The starting design was a nanobody modelled against thiol reductase thioredoxin from Bacillaceae. Every structure and binding outcome described here was predicted by computation, and none was measured.

Target sequence: MNEWTREKLLEEIEGEETLSVVYFYTPMCGTCGLASKMLNITKELFPNLVFGQIDVNYARELALKWEIESVPCVIVFYKGKLLEKKYALQSVEHLYHWFNELQSKIN

Starting nanobody: QVKLEESGGGSVQAGGSLRLSCAASGHIYRILFMGWFRQVPGKEREGVARIKAADGITWYADSVRDRFTISQDNAKNTVYLQMNSLKLEDTAIYYCTLDYRSSSSDRGVRFVWGQGTQVTVSS

Here is the predicted structure of the unmutated complex.
Amino acid sequence: MNEWTREKLLEEIEGEETLSVVYFYTPMCGTCGLASKMLNITKELFPNLVFGQIDVNYARELALKWEIESVPCVIVFYKGKLLEKKYALQSVEHLYHWFNELQSKIN
Amino acid sequence: QVKLEESGGGSVQAGGSLRLSCAASGHIYRILFMGWFRQVPGKEREGVARIKAADGITWYADSVRDRFTISQDNAKNTVYLQMNSLKLEDTAIYYCTLDYRSSSSDRGVRFVWGQGTQVTVSS
Repeated sequence: MNEWTREKLLEEIEGEETLSVVYFYTPMCGTCGLASKMLNITKELFPNLVFGQIDVNYARELALKWEIESVPCVIVFYKGKLLEKKYALQSVEHLYHWFNELQSKIN
Repeated sequence: QVKLEESGGGSVQAGGSLRLSCAASGHIYRILFMGWFRQVPGKEREGVARIKAADGITWYADSVRDRFTISQDNAKNTVYLQMNSLKLEDTAIYYCTLDYRSSSSDRGVRFVWGQGTQVTVSS
């Protein structure tokens, strides 16, 4: 996944026709490494979605705004609005079904 | 409920030194990482230094390497930033950061920031 600045993140979540998936992490989060691997695998199944990641320490005000309490955290945006937020990323299969469900809601 | 108290900021002439302190309080099961970020108004926040609580491994931004030293006192849940040979470009608001776990059963990493302390370097 592409590493985003706060500014790039704000630009990308304003996407008009697709979901933007943003992965929040910190450098020494052990479970974030597994979450990252699962997301990188899953993103190959969704070439039409936009995926990015950001170290939450670079996005303090956004973390407060979106009430991000812990990492790993995945937020899915549609047209600049927070659609869903999840902390527990269980498997590639779970993520696949989750993103499919969300895509069906915006169509 | 976890809070960070920052101190040690202020004004200093170029070439001078300051020492920042940041103490964590509240219900903390295990500190993972403490560190410092800084922000010049109108610019993006940048990392300055980080220390891993368990083994003391440190990271520094290139712009402060060899001038700044991060250290910790794990008994007091406190991190320090010794800033030597200060330059005009070091003027910023400095934010303490903490990454921690809240319980043995919590698999996530929680995080908190300080309110920031101003460092001003003048010629």

Residues are numbered sequentially along each chain, not by an antibody scheme. In CDR1, L32 lay against target M28, and F33 against P27 and M28. R50 of CDR2 rested on target P27 and formed a salt bridge with D55. In CDR3, D99 met target T26, V109 paired backbone to backbone with target V71, R110 formed a salt bridge with target E69, and F111 covered target V56 and I68 through V71. Framework residues F37 and W113 gathered around target N57, while E44 and R45 sat near like charges on the target, E7 and R60 respectively.

## Mutant 1: position 111

Substituting F to W at position 111 in CDR3 was expected to reduce affinity sharply. The phenyl ring had fitted against target V56 and I68 through V71, and the mutant could not be placed reliably. The larger indole may not have fitted that space.

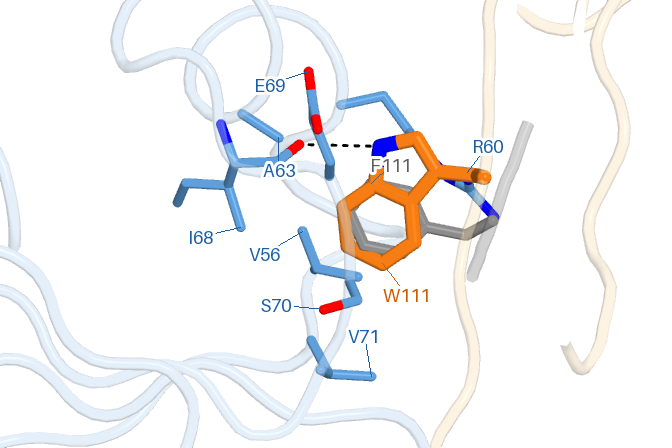
F to W at position 111 near target V56, I68 and V71, with the old side chain gray, the new one orange and target residues blue. Each close-up shows one of several predicted models, with close polar atoms joined by dashes; a bond that most other predictions lack is treated as absent in the text.

## Mutant 2: positions 33 and 50

F to R at position 33 in CDR1, with R to Y at position 50 in CDR2, was expected to reduce affinity. No dependable pose emerged. Putting a charge beside nonpolar target P27 and M28 could have hurt, as could removing the partner of target D55.

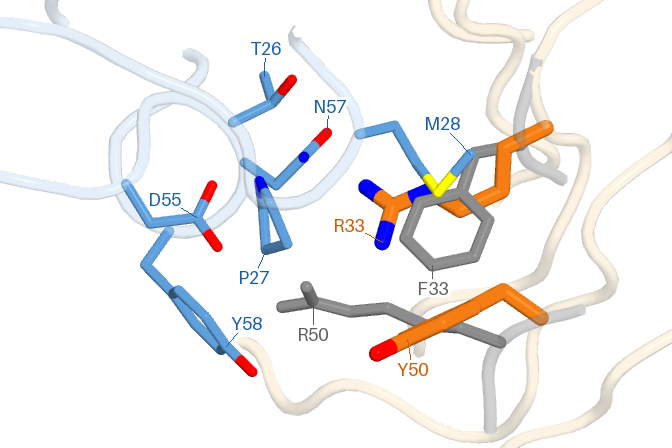
F to R at position 33 and R to Y at position 50, with target P27, M28 and D55.

## Mutant 3: positions 32, 33 and 108

Reduced affinity was expected from L to I at position 32, F to L at position 33 and G to S at position 108. Both CDR1 residues still met target M28, but position 33 lost P27, and S108 in CDR3 only grazed the target. The nanobody shifted, moving its F37 from target N57 and Y58 to R60. No single substitution could be blamed.

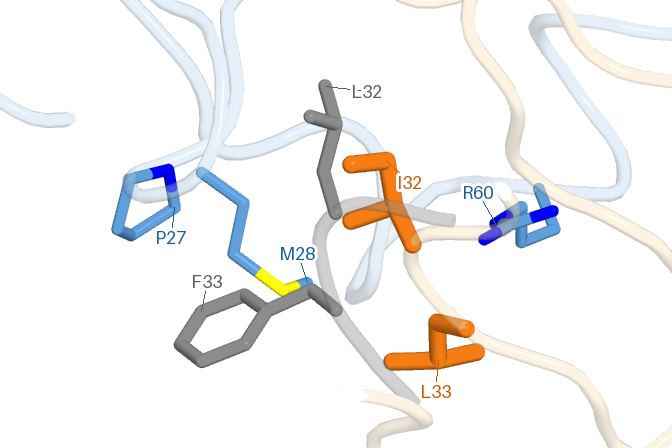
F to L at position 33 and L to I at position 32, with target P27, M28 and R60.

## Mutant 4: positions 50, 109 and 110

Together, R to I at position 50, V to M at position 109 and R to K at position 110 were expected to reduce affinity greatly. The arginines had formed salt bridges with target D55 and E69, and the valine had touched C29 and V71. The new complex was too uncertain to interpret, although isoleucine could not have replaced the charge facing D55.

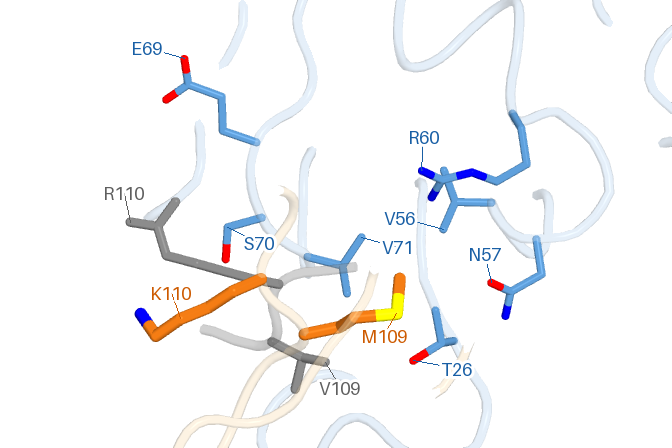
V to M at position 109 and R to K at position 110, with target E69, S70 and V71.

## Mutant 5: position 50

On its own, R to T at position 50 was expected to reduce affinity severely, and it left no trustworthy pose. Short, neutral threonine probably could not match the arginine's reach across target P27 to the carboxylate of D55.

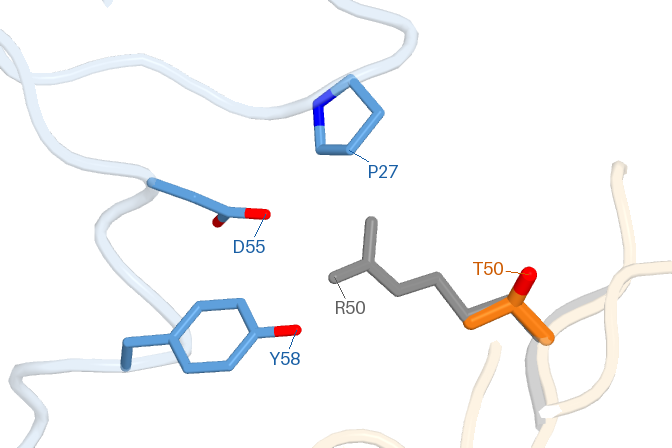
R to T at position 50, laid onto the earlier design's pose beside target P27, D55 and Y58.

## Mutant 6: positions 107 and 108

In CDR3, R to S at position 107 and G to Q at position 108 were expected to enhance affinity. The old residues had only brushed target T31 and V71. S107 now made a backbone hydrogen bond to T31, while Q108 lay against target S70 and hydrogen bonded to it and to the backbone of V71 and P72. These polar contacts plausibly anchored the loop, though neither substitution was tested alone. Both were carried forward in the running best.

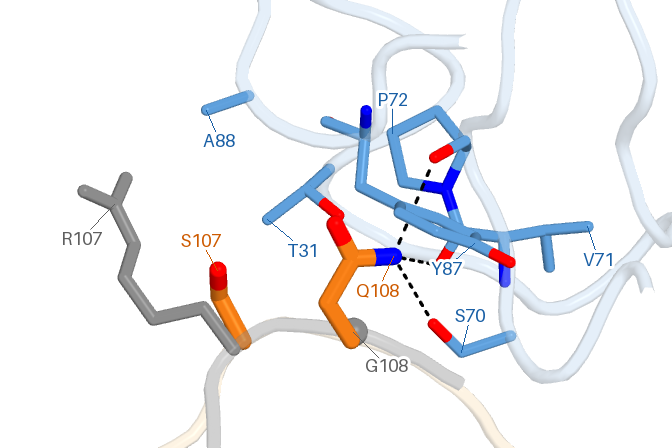
G to Q at position 108 and R to S at position 107, with target T31, S70, V71 and P72.

## Mutant 7: positions 50 and 111

Pairing R to Y at position 50 with F to Y at position 111 was expected to reduce affinity greatly. No credible placement was found. The mutant lacked the charge that paired with target D55, and it may also have pushed a hydroxyl into the nonpolar patch around target V56.

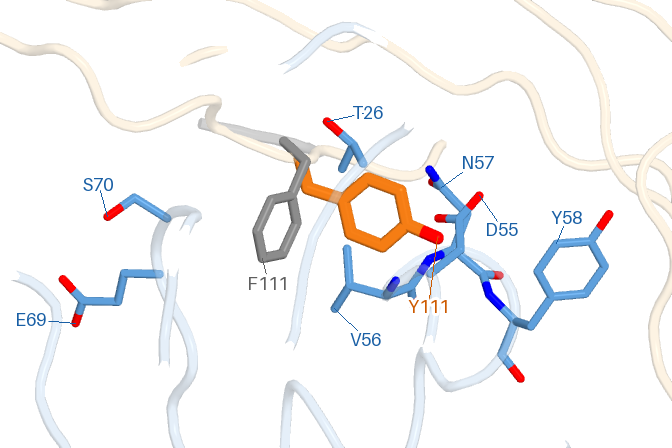
F to Y at position 111, laid onto the earlier design's pose near target V56, E69 and S70.

## Mutant 8: position 32

L to T at position 32 in CDR1 was expected to reduce affinity. L32 had no consistent target contact in the running best, and threonine only skimmed target M28, so local contacts explained little. The whole nanobody shifted, however, with its F37 again leaving target N57 and Y58 for R60.

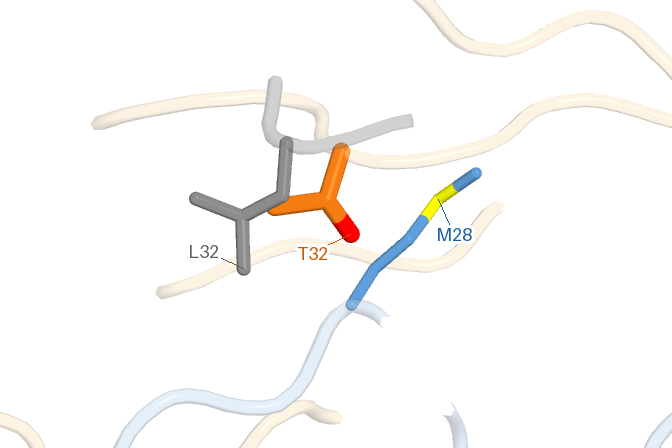
L to T at position 32, with target M28.

## Mutant 9: position 111

A large reduction in affinity was expected from F to R at position 111. The nanobody could no longer be positioned with confidence. A charged guanidinium was presumably a poor match for target V56, I68 and V71, which the ring had covered.

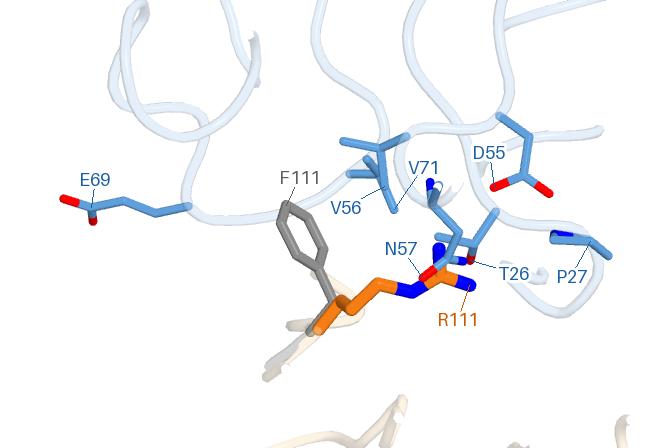
F to R at position 111, laid onto the earlier design's pose near target V56, E69 and V71.

## Mutant 10: positions 108 and 109

Q to V at position 108 and V to I at position 109 were expected to reduce affinity sharply, and the pose was uncertain. Valine could not supply the glutamine's side-chain hydrogen bonds to target S70, V71 and P72. Isoleucine may also have crowded the backbone pairing with V71, but the effects were not separated.

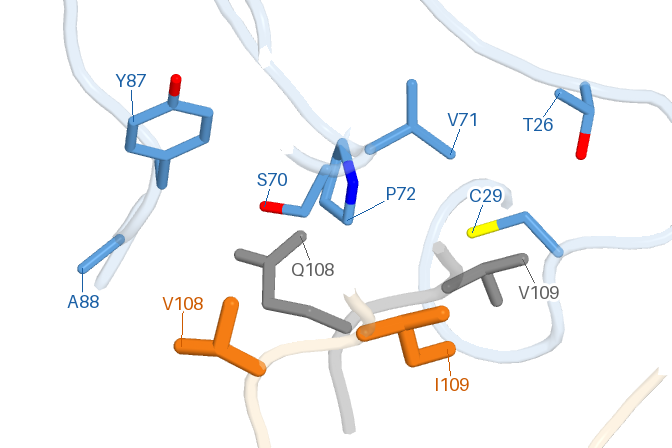
V to I at position 109 and Q to V at position 108, with target C29, S70, V71 and P72.

## Mutant 11: position 33

F to L at position 33 was expected to enhance affinity greatly. In the running best, phenylalanine had reached only target M28, whereas leucine met both P27 and M28, suggesting that the smaller, branched side chain fitted this loop better. Elsewhere, binder D99 gained a hydrogen bond to target N57, and binder W113 lost target V56. The substitution was carried forward. Its presence in mutant 3, which fared worse, suggested that the accompanying residues mattered.

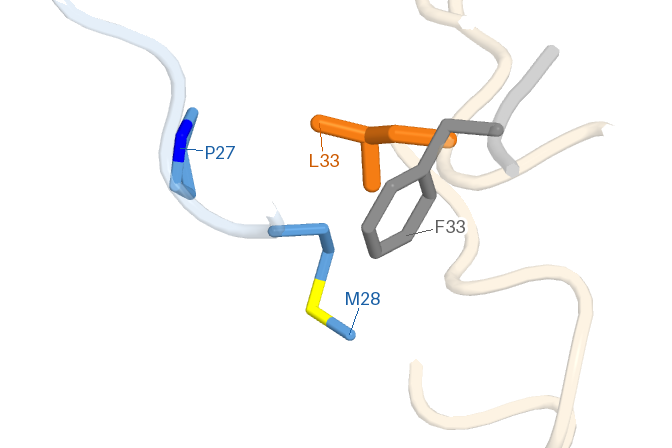
F to L at position 33, with target P27 and M28.

## Mutant 12: positions 32 and 101

Combining L to T at position 32 with R to Y at position 101 in CDR3 was expected to reduce affinity severely. Y101 hydrogen bonded to the backbone of target G30, where arginine had made no lasting contact, but T32 kept little of the leucine's contact with target M28. The pose moved, taking binder L33 off target P27 and binder F37 from target N57 and Y58 to R60.

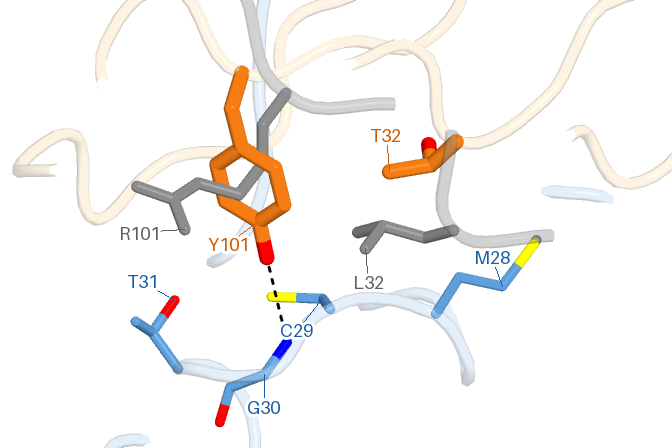
R to Y at position 101 and L to T at position 32, with target M28 and G30.

## Mutant 13: position 101

Alone, R to Y at position 101 was also expected to reduce affinity greatly. The hydrogen bond to target G30 reappeared, but binder L33 and R50 both lost target P27, and the salt bridge from R50 to target D55 broke. The new bond apparently came at the expense of more valuable contacts.

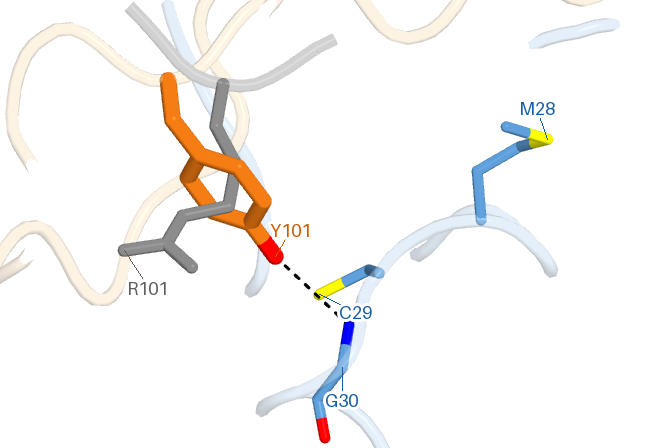
R to Y at position 101, with target M28, C29 and G30.

## Mutant 14: positions 52, 109 and 111

K to R at position 52 in CDR2, V to N at position 109 and F to Y at position 111 were expected to reduce affinity sharply. K52 had rested on target M28, V109 on C29 and V71, and F111 on the patch around V56. Without a reliable pose, the added polarity in CDR3 was only a possible cause.

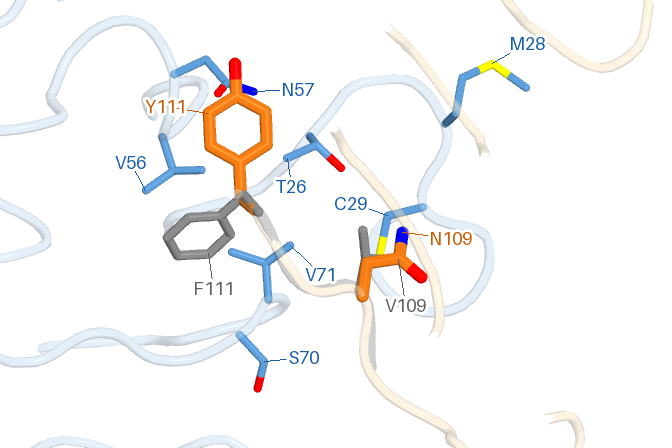
F to Y at position 111 and V to N at position 109, laid onto the earlier design's pose near target C29, V56 and V71.

## Mutant 15: positions 33, 50 and 52

Greatly reduced affinity was expected from L to M at position 33, R to N at position 50 and K to Y at position 52. M33 and Y52 still touched target M28, but positions 33 and 50 lost P27, and the salt bridge to D55 disappeared. Binder F37 slid to target R60 as the pose changed. Losing R50 was a likely contributor, given mutant 5.

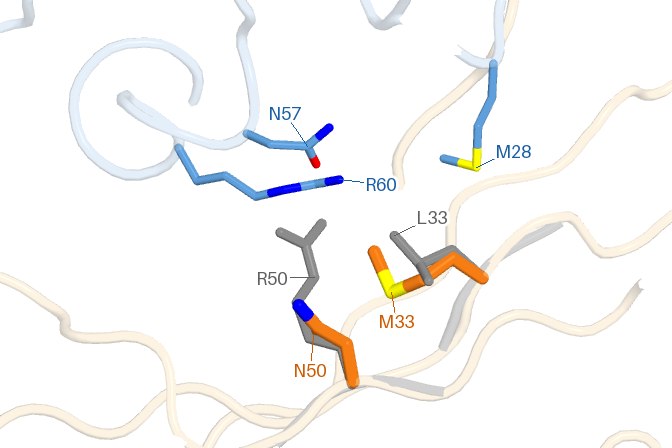
L to M at position 33 and R to N at position 50, with the old binder laid onto the new pose near target M28, N57 and R60.

## Mutant 16: positions 33, 107 and 108

L to I at position 33, S to Q at position 107 and Q to N at position 108 were expected to reduce affinity. I33 preserved the contacts with target P27 and M28, but position 107 lost its hydrogen bond to target T31. N108 still bonded to target S70 and touched V71, yet it lacked the bonds to the V71 and P72 backbone, perhaps because asparagine is one methylene shorter.

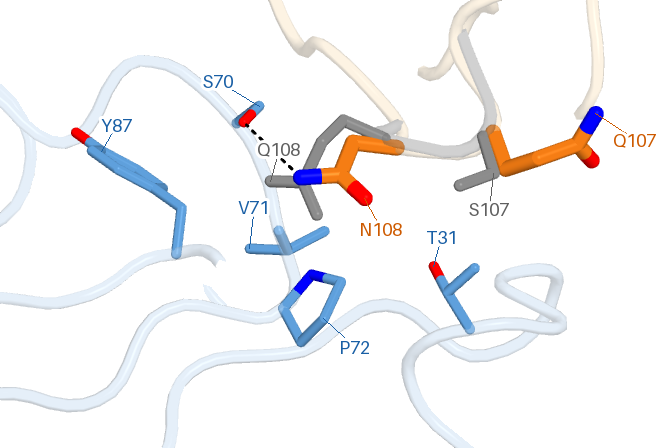
Q to N at position 108 and S to Q at position 107, with target T31, S70, V71 and P72.

## Mutant 17: position 99

D to N at position 99 in CDR3 was expected to leave affinity essentially unchanged. The amide kept the contacts with target T26 and N57 and added a hydrogen bond to T26. Elsewhere, binder F111 gained target A63 and V71, while binder L33 lost target M28. The negative charge seemed dispensable, but the running best retained D99.

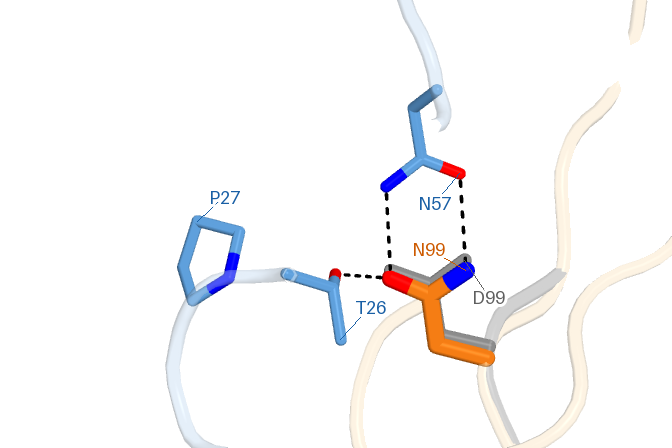
D to N at position 99, with target T26, P27 and N57.

## Mutant 18: positions 33, 97 and 111

L to Y at position 33, T to E at position 97 in CDR3 and F to Y at position 111 were expected to reduce affinity severely. The complex could not be modelled convincingly. Tyrosines may have been too bulky or polar beside target P27 and V56, and glutamate added a charge where threonine had lightly touched target N57.

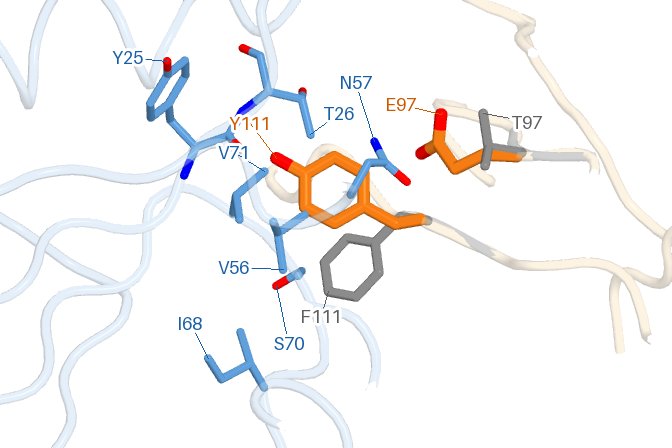
F to Y at position 111 and T to E at position 97, laid onto the earlier design's pose near target V56, N57 and I68.

## Mutant 19: positions 54, 102 and 111

A to D at position 54 in CDR2, with S to R at position 102 and F to M at position 111 in CDR3, was expected to enhance affinity. M111 kept target V56 and S70 and exchanged I68 and E69 for T26 and V71, possibly because a flexible nonpolar chain followed the surface better. Positions 54 and 102 had lacked stable contacts; D54 now grazed target M28, and R102 still had none. Credit could not be assigned to any one substitution, and all three entered the running best.

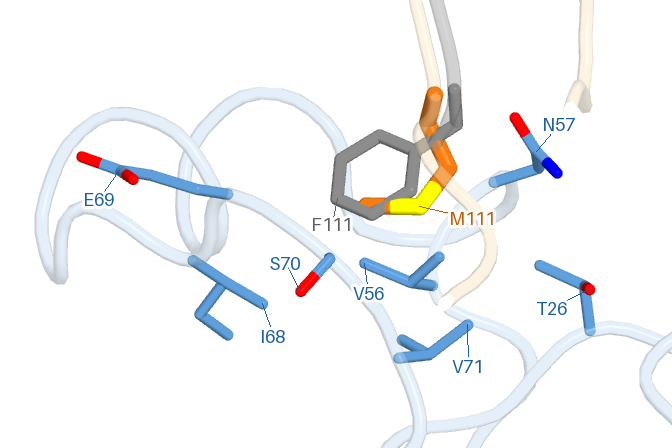
F to M at position 111, with target T26, V56, S70 and V71.

## The resulting design and the target's preferences

Mutant 19 was the best design overall: QVKLEESGGGSVQAGGSLRLSCAASGHIYRILLMGWFRQVPGKEREGVARIKADDGITWYADSVRDRFTISQDNAKNTVYLQMNSLKLEDTAIYYCTLDYRRSSSDSQVRMVWGQGTQVTVSS

It differed from the start at L33, D54, R102, S107, Q108 and M111, which together were expected to enhance affinity greatly. Its interface was predicted with confidence.

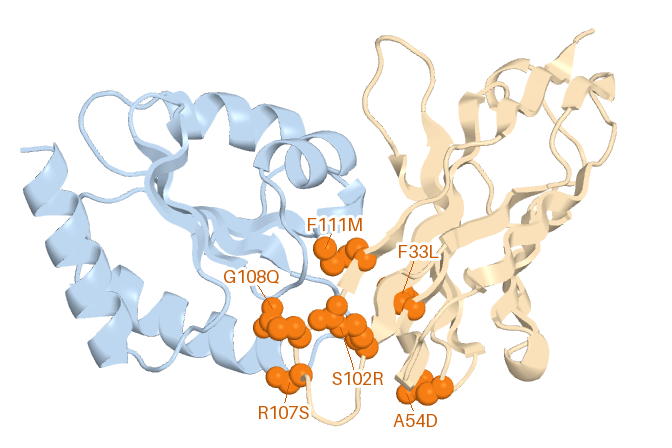
The whole final complex, with the target pale blue, the binder pale orange and side chains that differ from the start as orange spheres.

The predictions favored nonpolar cover for target P27 and M28, supplied by leucines at binder positions 32 and 33 with K52 alongside. They also favored arginine at position 50 opposite target D55, since every mutant that replaced it fared worse. In CDR3, the preferred combination was serine at 107 beside target T31, glutamine at 108 reaching the backbone of target V71 and P72, and valine at 109, although none of these was varied alone. Position 99 accepted aspartate or asparagine. Position 111 did best with a moderately sized nonpolar side chain, methionine or phenylalanine, against target V56.

The predictions disfavored tryptophan or arginine at 111, threonine at 32 and tyrosine at 101, as well as every combination containing tyrosine at 111. Whenever binder F37 moved from target N57 and Y58 to R60, expected affinity fell. New contacts were favored when they left that framework seating and the salt bridge to target D55 intact.